# Side-chain chemistry at a nanobody interface with a bacterial acetyltransferase

A surface that mixes charged and nonpolar residues poses an awkward problem: a binder must cover the hydrocarbon without stripping water from charges that it cannot pair. The site studied here, on a ribosomal-protein-serine N-acetyltransferase from Flavobacteriaceae, was of this kind, with glutamates and lysines lying among aliphatic side chains. The binder was a nanobody of 115 residues.

Target sequence: MYNFTIRLLTVEDTEVFFELIQNNKSRLEDFFAGTIKYTQTKESTLNYCKTIESKIKQRAYYPYLIFNNEELIGFIDFKNIDWSIPKAELGAFIDINFEGKGIITKSFTTLLESVVKTHGFKKLFCRISQRNVKSIALAERCGFCLEGTITKDYRTTNGELIDLNYYGKQL

Starting nanobody: QLQLVESGGGLVQAGGSMRLSCAASRNVDFSYVGWHRQAPGKQRELVAKIILDWIDYADSVKGRFTISRDNTKNTVYLQMNSLKVEDTAVYYCAAIRKGRGTPYWGQGTQVTVSS

Folding the sequences together gives this model.
Amino acid sequence: MYNFTIRLLTVEDTEVFFELIQNNKSRLEDFFAGTIKYTQTKESTLNYCKTIESKIKQRAYYPYLIFNNEELIGFIDFKNIDWSIPKAELGAFIDINFEGKGIITKSFTTLLESVVKTHGFKKLFCRISQRNVKSIALAERCGFCLEGTITKDYRTTNGELIDLNYYGKQL
Amino acid sequence: QLQLVESGGGLVQAGGSMRLSCAASRNVDFSYVGWHRQAPGKQRELVAKIILDWIDYADSVKGRFTISRDNTKNTVYLQMNSLKVEDTAVYYCAAIRKGRGTPYWGQGTQVTVSS
């Protein structure tokens, strides 16, 4: 039986977060390059988690961990926050062993709504590569709509500049 | 199944010392070990923790308390020196197994510091 819960990342999560990233490295490196860059070792991941705790206090960044029972299976982060609106950029990742149809989508939507209520965001957005068809489909199922395309907005790990689609959801 | 058992608590005079121990019932790797305490009428608070090689203390105990671990005995220690009446609390051991996100908690051991 699946039992999904969500809570903010803390420094106590350093090792499980490092393991999540390393176990999913190839799926993350073109879309979460910053996270990959700072989590190359357990030690660098600890320092990254300490930096994150500071950013949470500054209301600049909110990474939430998703657990199935006691197992870390993914994360959702809120970044590039404009509190004058308020709006935030959403990033999300689910471990490859937990990619599924219907179950994860419903649980993800419920968790997202809870987190959004906590922070009071009026708009969410995400920037998704056209190549990432699974993320586009998930965003659309969760009520995000294409609002535009930003040309040459991301450099891949092999140096290619690619366009990103801007998906938005009004709250 | 996995249990953490604290020992070493009791009554001590202010200014004295005491050493708490926390033994795990099984030999498992922990990604986090720590001591917390709860004074009467207060919320549980962190005292000291070890994450990898990083050790951190609450401001109220810095310089007086030392956390350590002995992996061969599967045991975590809290050495408490220069004890104050305000250190009176139930002390709890906490640990997170490698690869898990949920802490295990011990039952607690009472420390009472008399003036």
């Amino acid at each position: 039986m699946y039992n999904f819960t969500i809570r903010l990342l803390t420094v106590e999560d350093t090792e499980v977060f490092f393991e999540l990233i390393q176990n999913n490295k190839s799926r993350l490196e073109d879309f979460f390059a910053g996270t990959i860059k700072y989590t190359q070792t357990k030690e660098s991941t600890l320092n990254y988690c300490k930096t994150i705790e500071s950013k949470i206090k500054q209301r600049a960044y909110y990474p939430y961990l998703i657990f199935n029972n006691e197992e870390l299976i993914g994360f959702i982060d809120f970044k590039n926050i404009d509190w004058s609106i308020p709006k935030a950029e959403l990033g999300a990742f689910i471990d490859i062993n937990f990619e599924g149809k219907g179950i994860i989508t419903k649980s993800f939507t419920t968790l997202l709504e809870s987190v959004v209520k906590t922070h009071g965001f009026k708009k969410l957005f995400c920037r998704i590569s056209q190549r990432n068809v699974k993320s586009i489909a998930l965003a659309e199922r969760c009520g995000f709509c294409l609002e535009g395309t930003i040309t040459k907005d991301y450099r891949t790990t092999n140096g290619e500049l690619i366009d990103l689609n801007y998906y938005g959801k009004q709250l | 199944q996995l249990q953490l058992v604290e020992s070493g608590g009791g009554l001590v005079q202010a200014g004295g010392s005491m050493r708490l121990s926390c033994a795990a019932s099984r030999n498992v790797d922990f990604s986090y070990v720590g001591w917390h305490r709860q004074a009467p009428g207060k919320q549980r608070e962190l005292v000291a923790k070890i994450i990898l090689d990083w050790i951190d203390y609450a401001d109220s105990v810095k310089g007086r308390f030392t956390i350590s671990r002995d992996n061969t005995k599967n045991t975590v220690y809290l050495q408490m020196n220069s004890l104050k009446v305000e250190d009176t609390a139930v002390y709890y051991c906490a640990a997170i197994r490698k690869g898990r996100g949920t802490p295990y908690w011990g039952q607690g051991t009472q420390v009472t510091v008399s003036s």

All structures and outcomes below were computed by a structure prediction model, not measured, and real binding may differ. Residues were numbered sequentially along each chain, without an antibody numbering scheme. Each round applied changes to the best nanobody so far, called the working design, and was judged against it.

At the outset, the binder's CDR1 loop laid S31 against target E15 and Y32 against target E12. In CDR2, K49 formed a salt bridge with target E12, L52 rested on target K42, and I51 and W54 covered target V11 and L46, with W54 also reaching target K50. In CDR3, K98 lay against target E15, close to the like charge of target K42. The backbone of binder G101 hydrogen-bonded to target R7 and E70, and binder T102 touched that same glutamate.

## The helical face and the CDR3 loop

In round 1, L52Y/D56K was predicted to be of little consequence for binding and was not kept. The leucine had touched only target K42, whereas the longer tyrosine also reached target T14 and E15 and hydrogen-bonded to the latter. Binder position 56 made no lasting contact as either aspartate or lysine. The added contacts thus brought no net gain, and the effects of the two changes could not be separated.

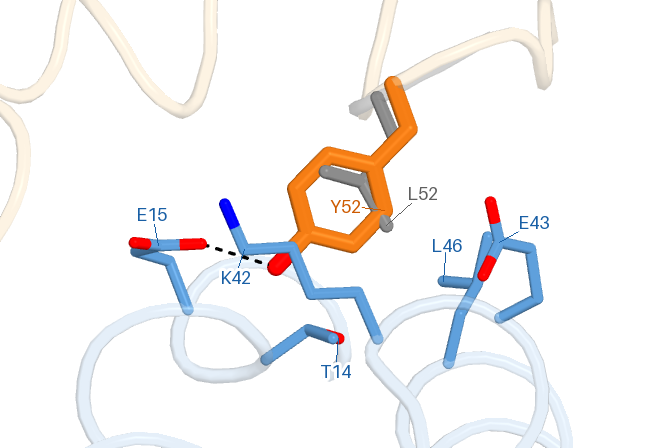
L52Y beside target T14, E15, K42 and L46, with the old side chain in gray, the new one in orange and target residues in blue. The close-ups each come from a single predicted structure, whose polar contacts are dashed; a bond that most other predictions lack is treated as absent in the text.

With Y32T/G101N in round 2, binding was expected to decrease relative to the working design. The variant could not be placed reliably on the target. Threonine lacks the broad ring that had covered target E12, and asparagine may have crowded the backbone that bonded to target R7 and E70. Either could have caused the loss.

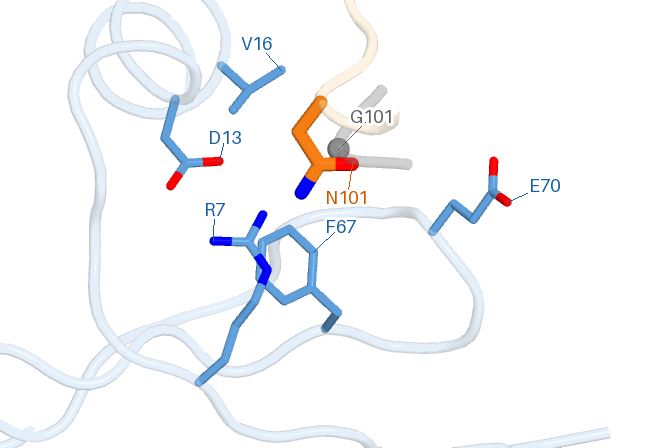
G101N with target R7, D13, V16, F67 and E70.

According to the model, V28P/T102S/P103K in round 3 likely enhanced binding by a large margin, and this variant became the working design. Where proline had made no stable contact, binder K103 formed a salt bridge with target E12, while the bridge from binder K49 disappeared. Binder S102 lay against target E70 as threonine had, now joined by binder R100; position 28 stayed out of contact. The new ion pair and a loop freed of proline's constraint were plausible causes, although no change was tested alone.

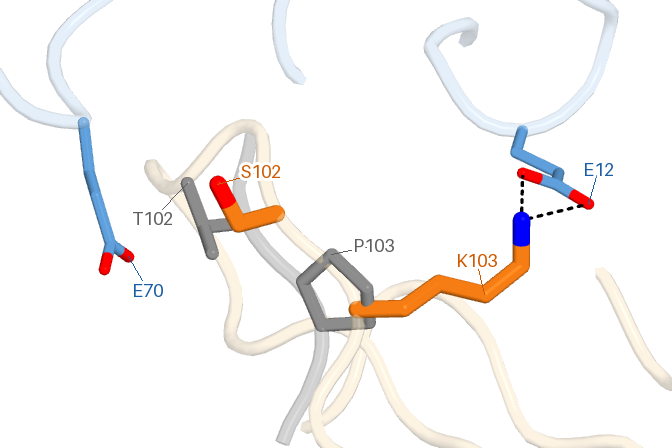
T102S and P103K with target E12 and E70.

## Around the target glutamates

For round 4, the model suggested that S31T/I96L left affinity far lower than before. Binder T31 still met target E15. Leucine at 96 pressed against target E12, which isoleucine had only grazed, and binder I51 also came into contact with that residue. Surrounding a carboxylate with hydrocarbon may have cost it hydration without providing a polar partner.

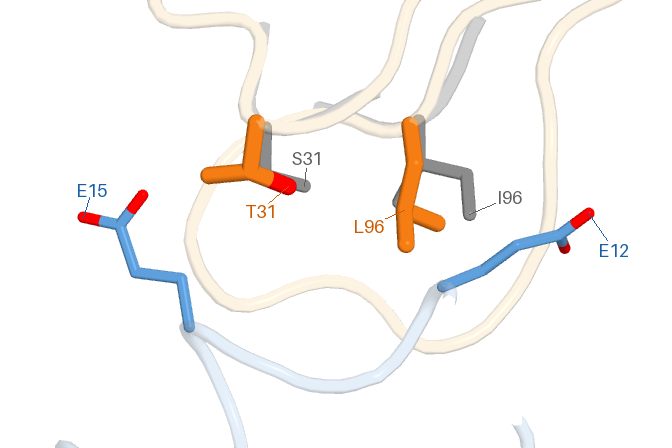
S31T and I96L with target E12 and E15.

In the S31T/R97E/G101A variant of round 5, the modelled association was about as strong as in the working design, which was retained. Binder T31 again met target E15, and position 97 remained out of contact. Alanine at 101 lost the hydrogen bond to target R7, but kept a backbone bond to target E70 and touched target F67, perhaps an even exchange. Binder I51 met target E12 here too, so the comparison with round 4 cast suspicion on I96L.

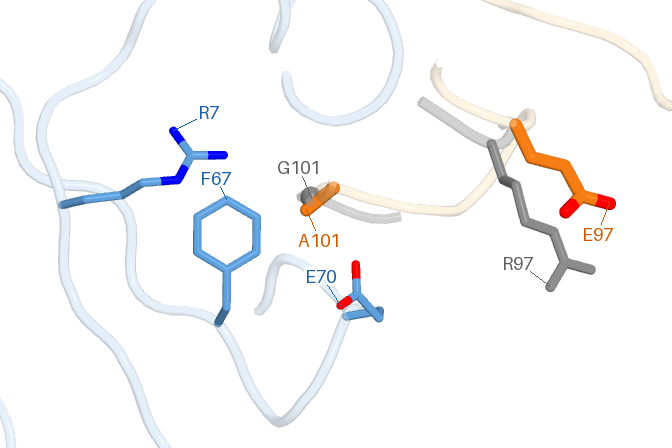
G101A and R97E with target R7, F67 and E70.

## The patch at target L46 and K50

In round 6, the predicted effect of D29R/W54Y was much weaker binding. Neither residue at binder position 29 engaged the target steadily. Tyrosine at 54 lay on target L46 and K50, as tryptophan had in the working design, and binder I51 regained contact with L46. The contacts alone did not explain the loss. The larger indole may have covered the leucine and the lysine's hydrocarbon stem better, though the charge reversal at 29 could also have mattered.

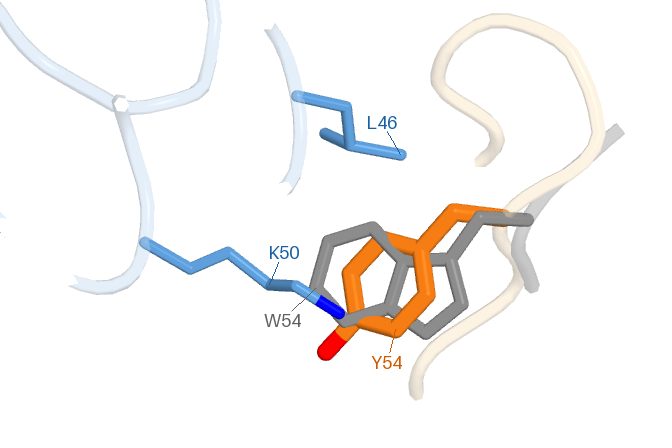
W54Y with target L46 and K50.

In round 7, S31H/W54F was predicted to be very harmful to binding, and no dependable arrangement of the complex emerged. Histidine introduced a ring where a small serine had met target E15, while phenylalanine offered target L46 and K50 less surface than tryptophan. Together with round 6, this suggested that aromatic character alone was insufficient at binder position 54.

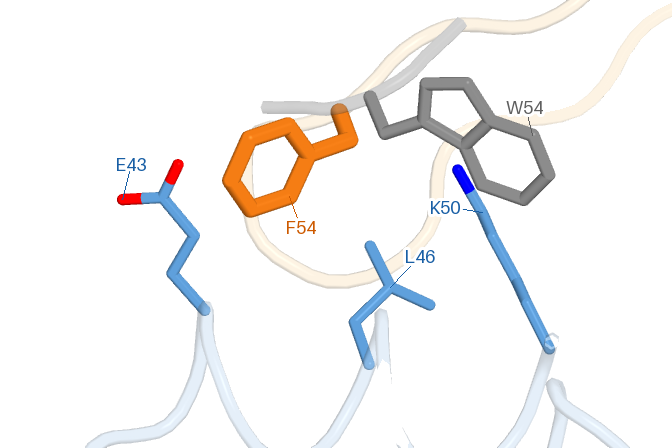
W54F with target E43, L46 and K50.

## CDR3 from target E70 to E12

With R97L/S102T in round 8, binding was expected to stay roughly level, and neither change was carried forward. Binder position 97 again found no partner, and the restored threonine touched target E70 just as serine had. The extra methyl group seemed unimportant, which made T102S an unlikely source of the gain in round 3.

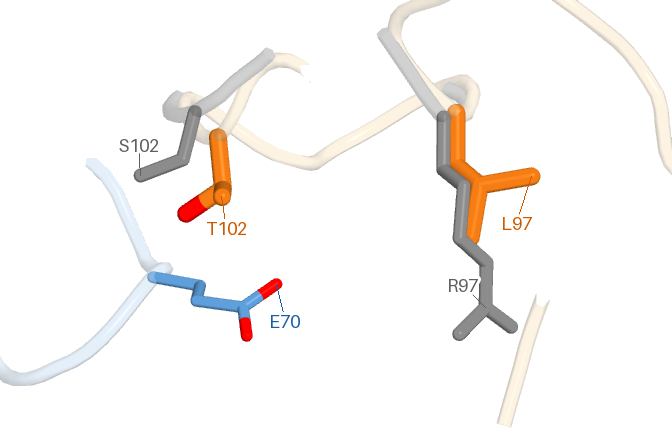
S102T and R97L with target E70.

By the model's account, G99A/G101L in round 9 likely diminished binding severely. Binder G99 had brushed target V16, E70 and E71, whereas alanine brushed only V16. Leucine at 101 rested on target F67 and E70, but the backbone hydrogen bonds to target R7 and E70 were gone. Since alanine had been tolerated at 101, the larger side chain may have held the backbone away from its partners. Replacing both glycines could also have restricted the loop's shape.

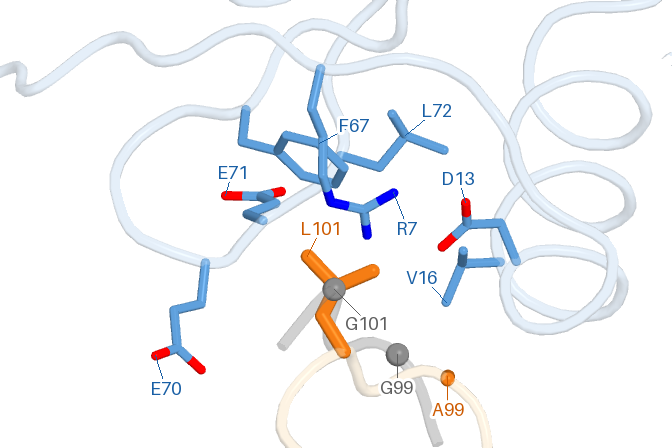
G101L and G99A with target R7, V16, F67, E70 and E71.

The model indicated that W54Y/K98E/G99N, in round 10, left affinity far below that of the working design. Binder K98 had sat near target K42, so a glutamate might have relieved repulsion, but it would also have brought negative charge toward target E15. The variant lost the indole and a flexible glycine as well. Without a trustworthy structure, these possibilities could not be distinguished.

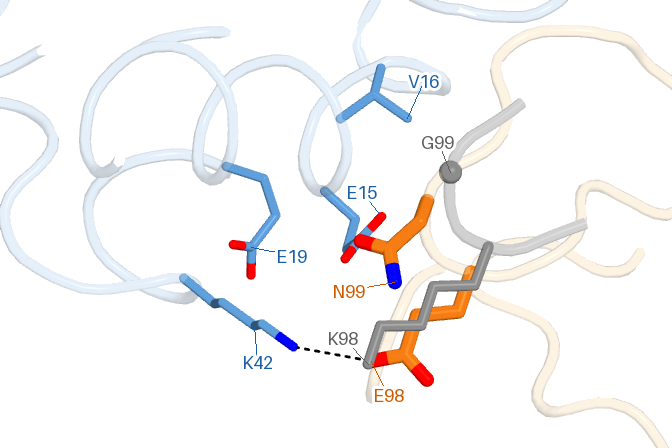
K98E and G99N with target E15, V16, E19 and K42.

In the S31T/G101A/K103P variant of round 11, the computed association was weaker than in the working design. Proline removed the salt bridge from binder position 103 to target E12, and binder K49 resumed that pairing. Binder A101 touched target F67 without glycine's hydrogen bonds, and binder R100 left target E70. Binder T31 stayed on target E15, while binder I51 gained target L46. Because S31T and G101A had been tolerated together in round 5, the loss most plausibly reflected K103P.

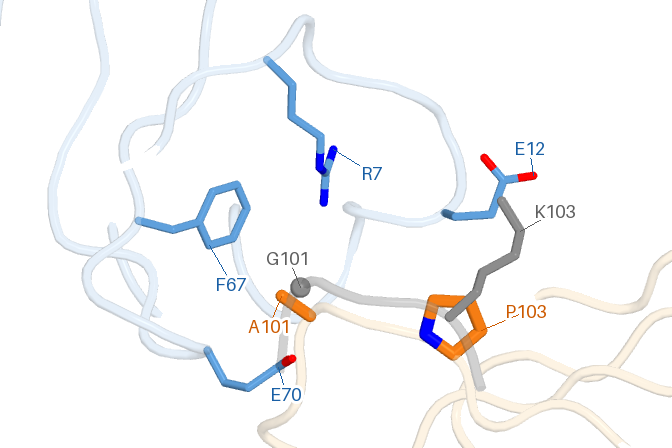
G101A and K103P with target R7, E12, F67 and E70.

The predicted effect of Y32N/G101E/K103Y in round 12 was that binding became much weaker, and the binder's placement was uncertain. Target E12 stood to lose both the ring of binder Y32 and the charge of binder K103. Glutamate at 101 also put a bulky acid where the backbone had approached target E70, so crowding and repulsion were both possible.

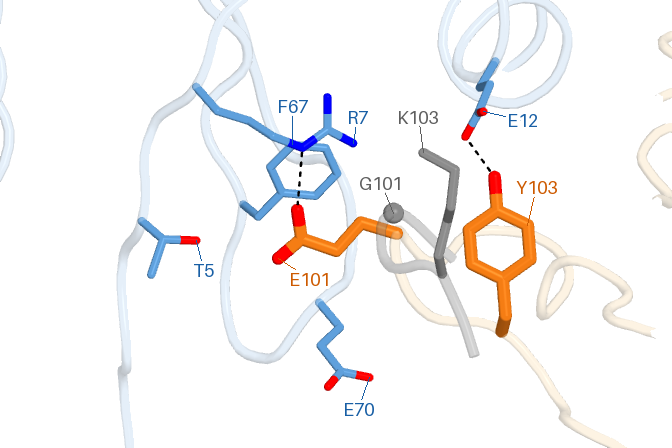
G101E and K103Y with target R7, E12, F67 and E70.

## Target V11 to E15 and the surrounding surface

For predicted binding, I51T/G101S in round 13 was strongly detrimental, and the model settled on no reliable complex. Binder I51 had made a nonpolar contact with target V11, for which the smaller, more polar threonine was probably less suited. Serine at 101 might have disturbed the backbone bonds to target R7 and E70, although its modest size made bulk alone a doubtful explanation.

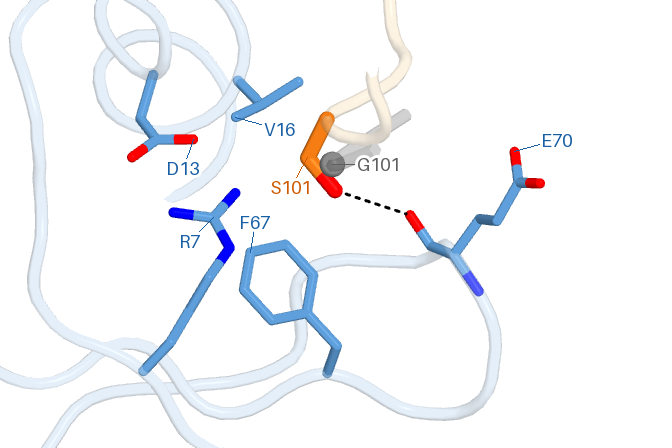
G101S with target R7, D13, V16, F67 and E70.

Once I96L/R97V was introduced in round 14, binding was expected to fall relative to the working design. Binder position 97 remained without a steady partner. As in round 4, leucine at 96 turned a glancing contact with target E12 into a firm one, and binder I51 also met that glutamate. The recurrence supported the inference that leucine fitted poorly at 96, although it was never tested alone.

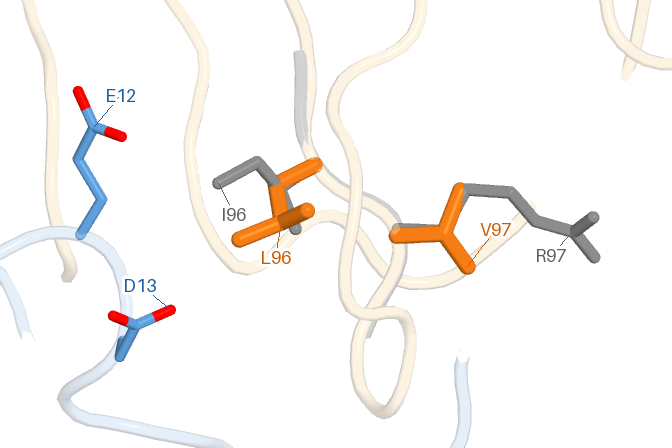
I96L and R97V with target E12 and D13.

Judging from the model, Y32N/L52D in round 15 likely reduced binding sharply, and no credible bound structure was obtained. Binder L52 had by then been lying against target E15, K42 and L46. Aspartate might have attracted the lysine, but it offered little nonpolar surface and risked repelling the glutamate. Asparagine at 32 also removed the ring that covered target E12.

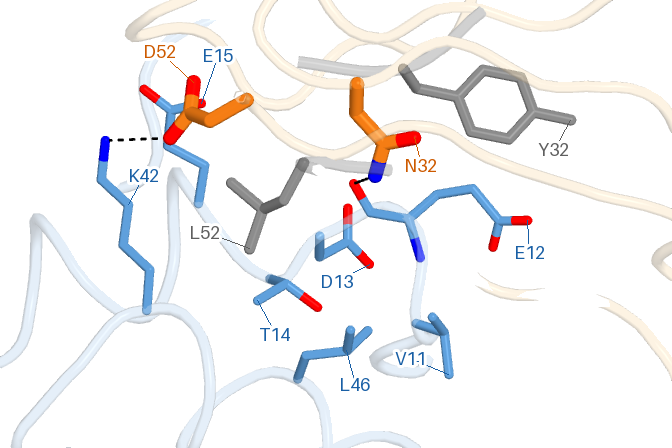
L52D and Y32N with target E12, T14, E15, K42 and L46.

In round 16, the model suggested that L52Y/R97I left affinity higher than before, and both changes were kept. Tyrosine gave up leucine's contact with target L46 but lay against target T14, E15 and K42 and hydrogen-bonded to E15. Binder I97, like arginine before it, had no stable contact. A ring bearing a hydroxyl suited this partly charged surface and was the likelier contributor. However, the same tyrosine contacts had brought no gain in round 1, so the accompanying change or the altered background probably mattered.

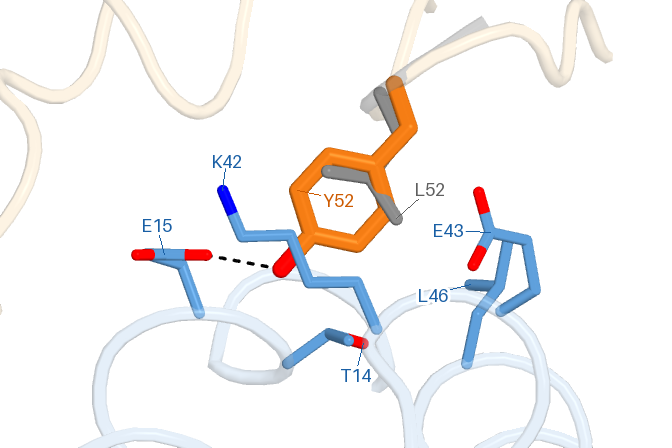
L52Y with target T14, E15, K42 and L46.

## The interface as a whole

The best design overall came from round 16. It carried V28P/L52Y/R97I/T102S/P103K and was predicted to bind far better than the starting nanobody, with a confidently modelled interface. In it, binder K98 formed a salt bridge with target E15, and binder S102 hydrogen-bonded to target E70.

Final nanobody: QLQLVESGGGLVQAGGSMRLSCAASRNPDFSYVGWHRQAPGKQRELVAKIIYDWIDYADSVKGRFTISRDNTKNTVYLQMNSLKVEDTAVYYCAAIIKGRGSKYWGQGTQVTVSS

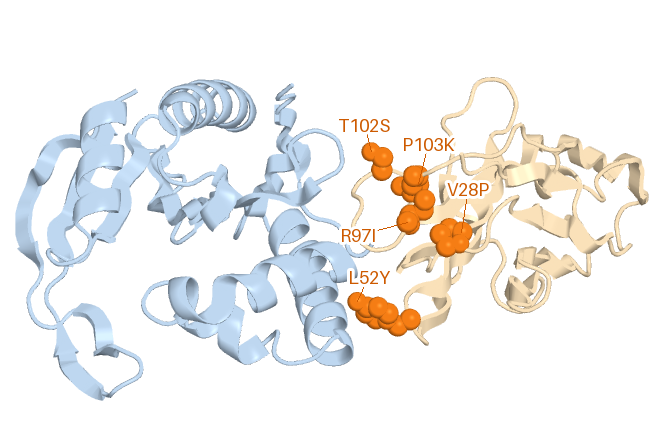
The final complex, with the target in pale blue, the binder in pale orange and the side chains that differ from the start as orange spheres.

The predictions favored a binder that met the target's glutamates with complementary groups: lysine at 103 and tyrosine at 32 for target E12, and lysine at 98 and tyrosine at 52 for target E15. On the patch formed by target V11, L46 and the stem of K50, they favored isoleucine at binder position 51 and the full tryptophan ring at 54. Beside target R7 and E70, they favored a closely approaching backbone, with glycine at 99 and glycine or possibly alanine at 101. Serine or threonine appeared acceptable at binder positions 31 and 102, and position 97 accommodated quite different side chains.

The changes to avoid, on these predictions, were smaller rings at binder position 54, loss of the ring at 32, leucine at 96, a return to proline at 103, bulky or polar residues at 101, a polar residue at 51, and acids at 52 or 98. Because every round combined changes, each of these preferences remained an inference.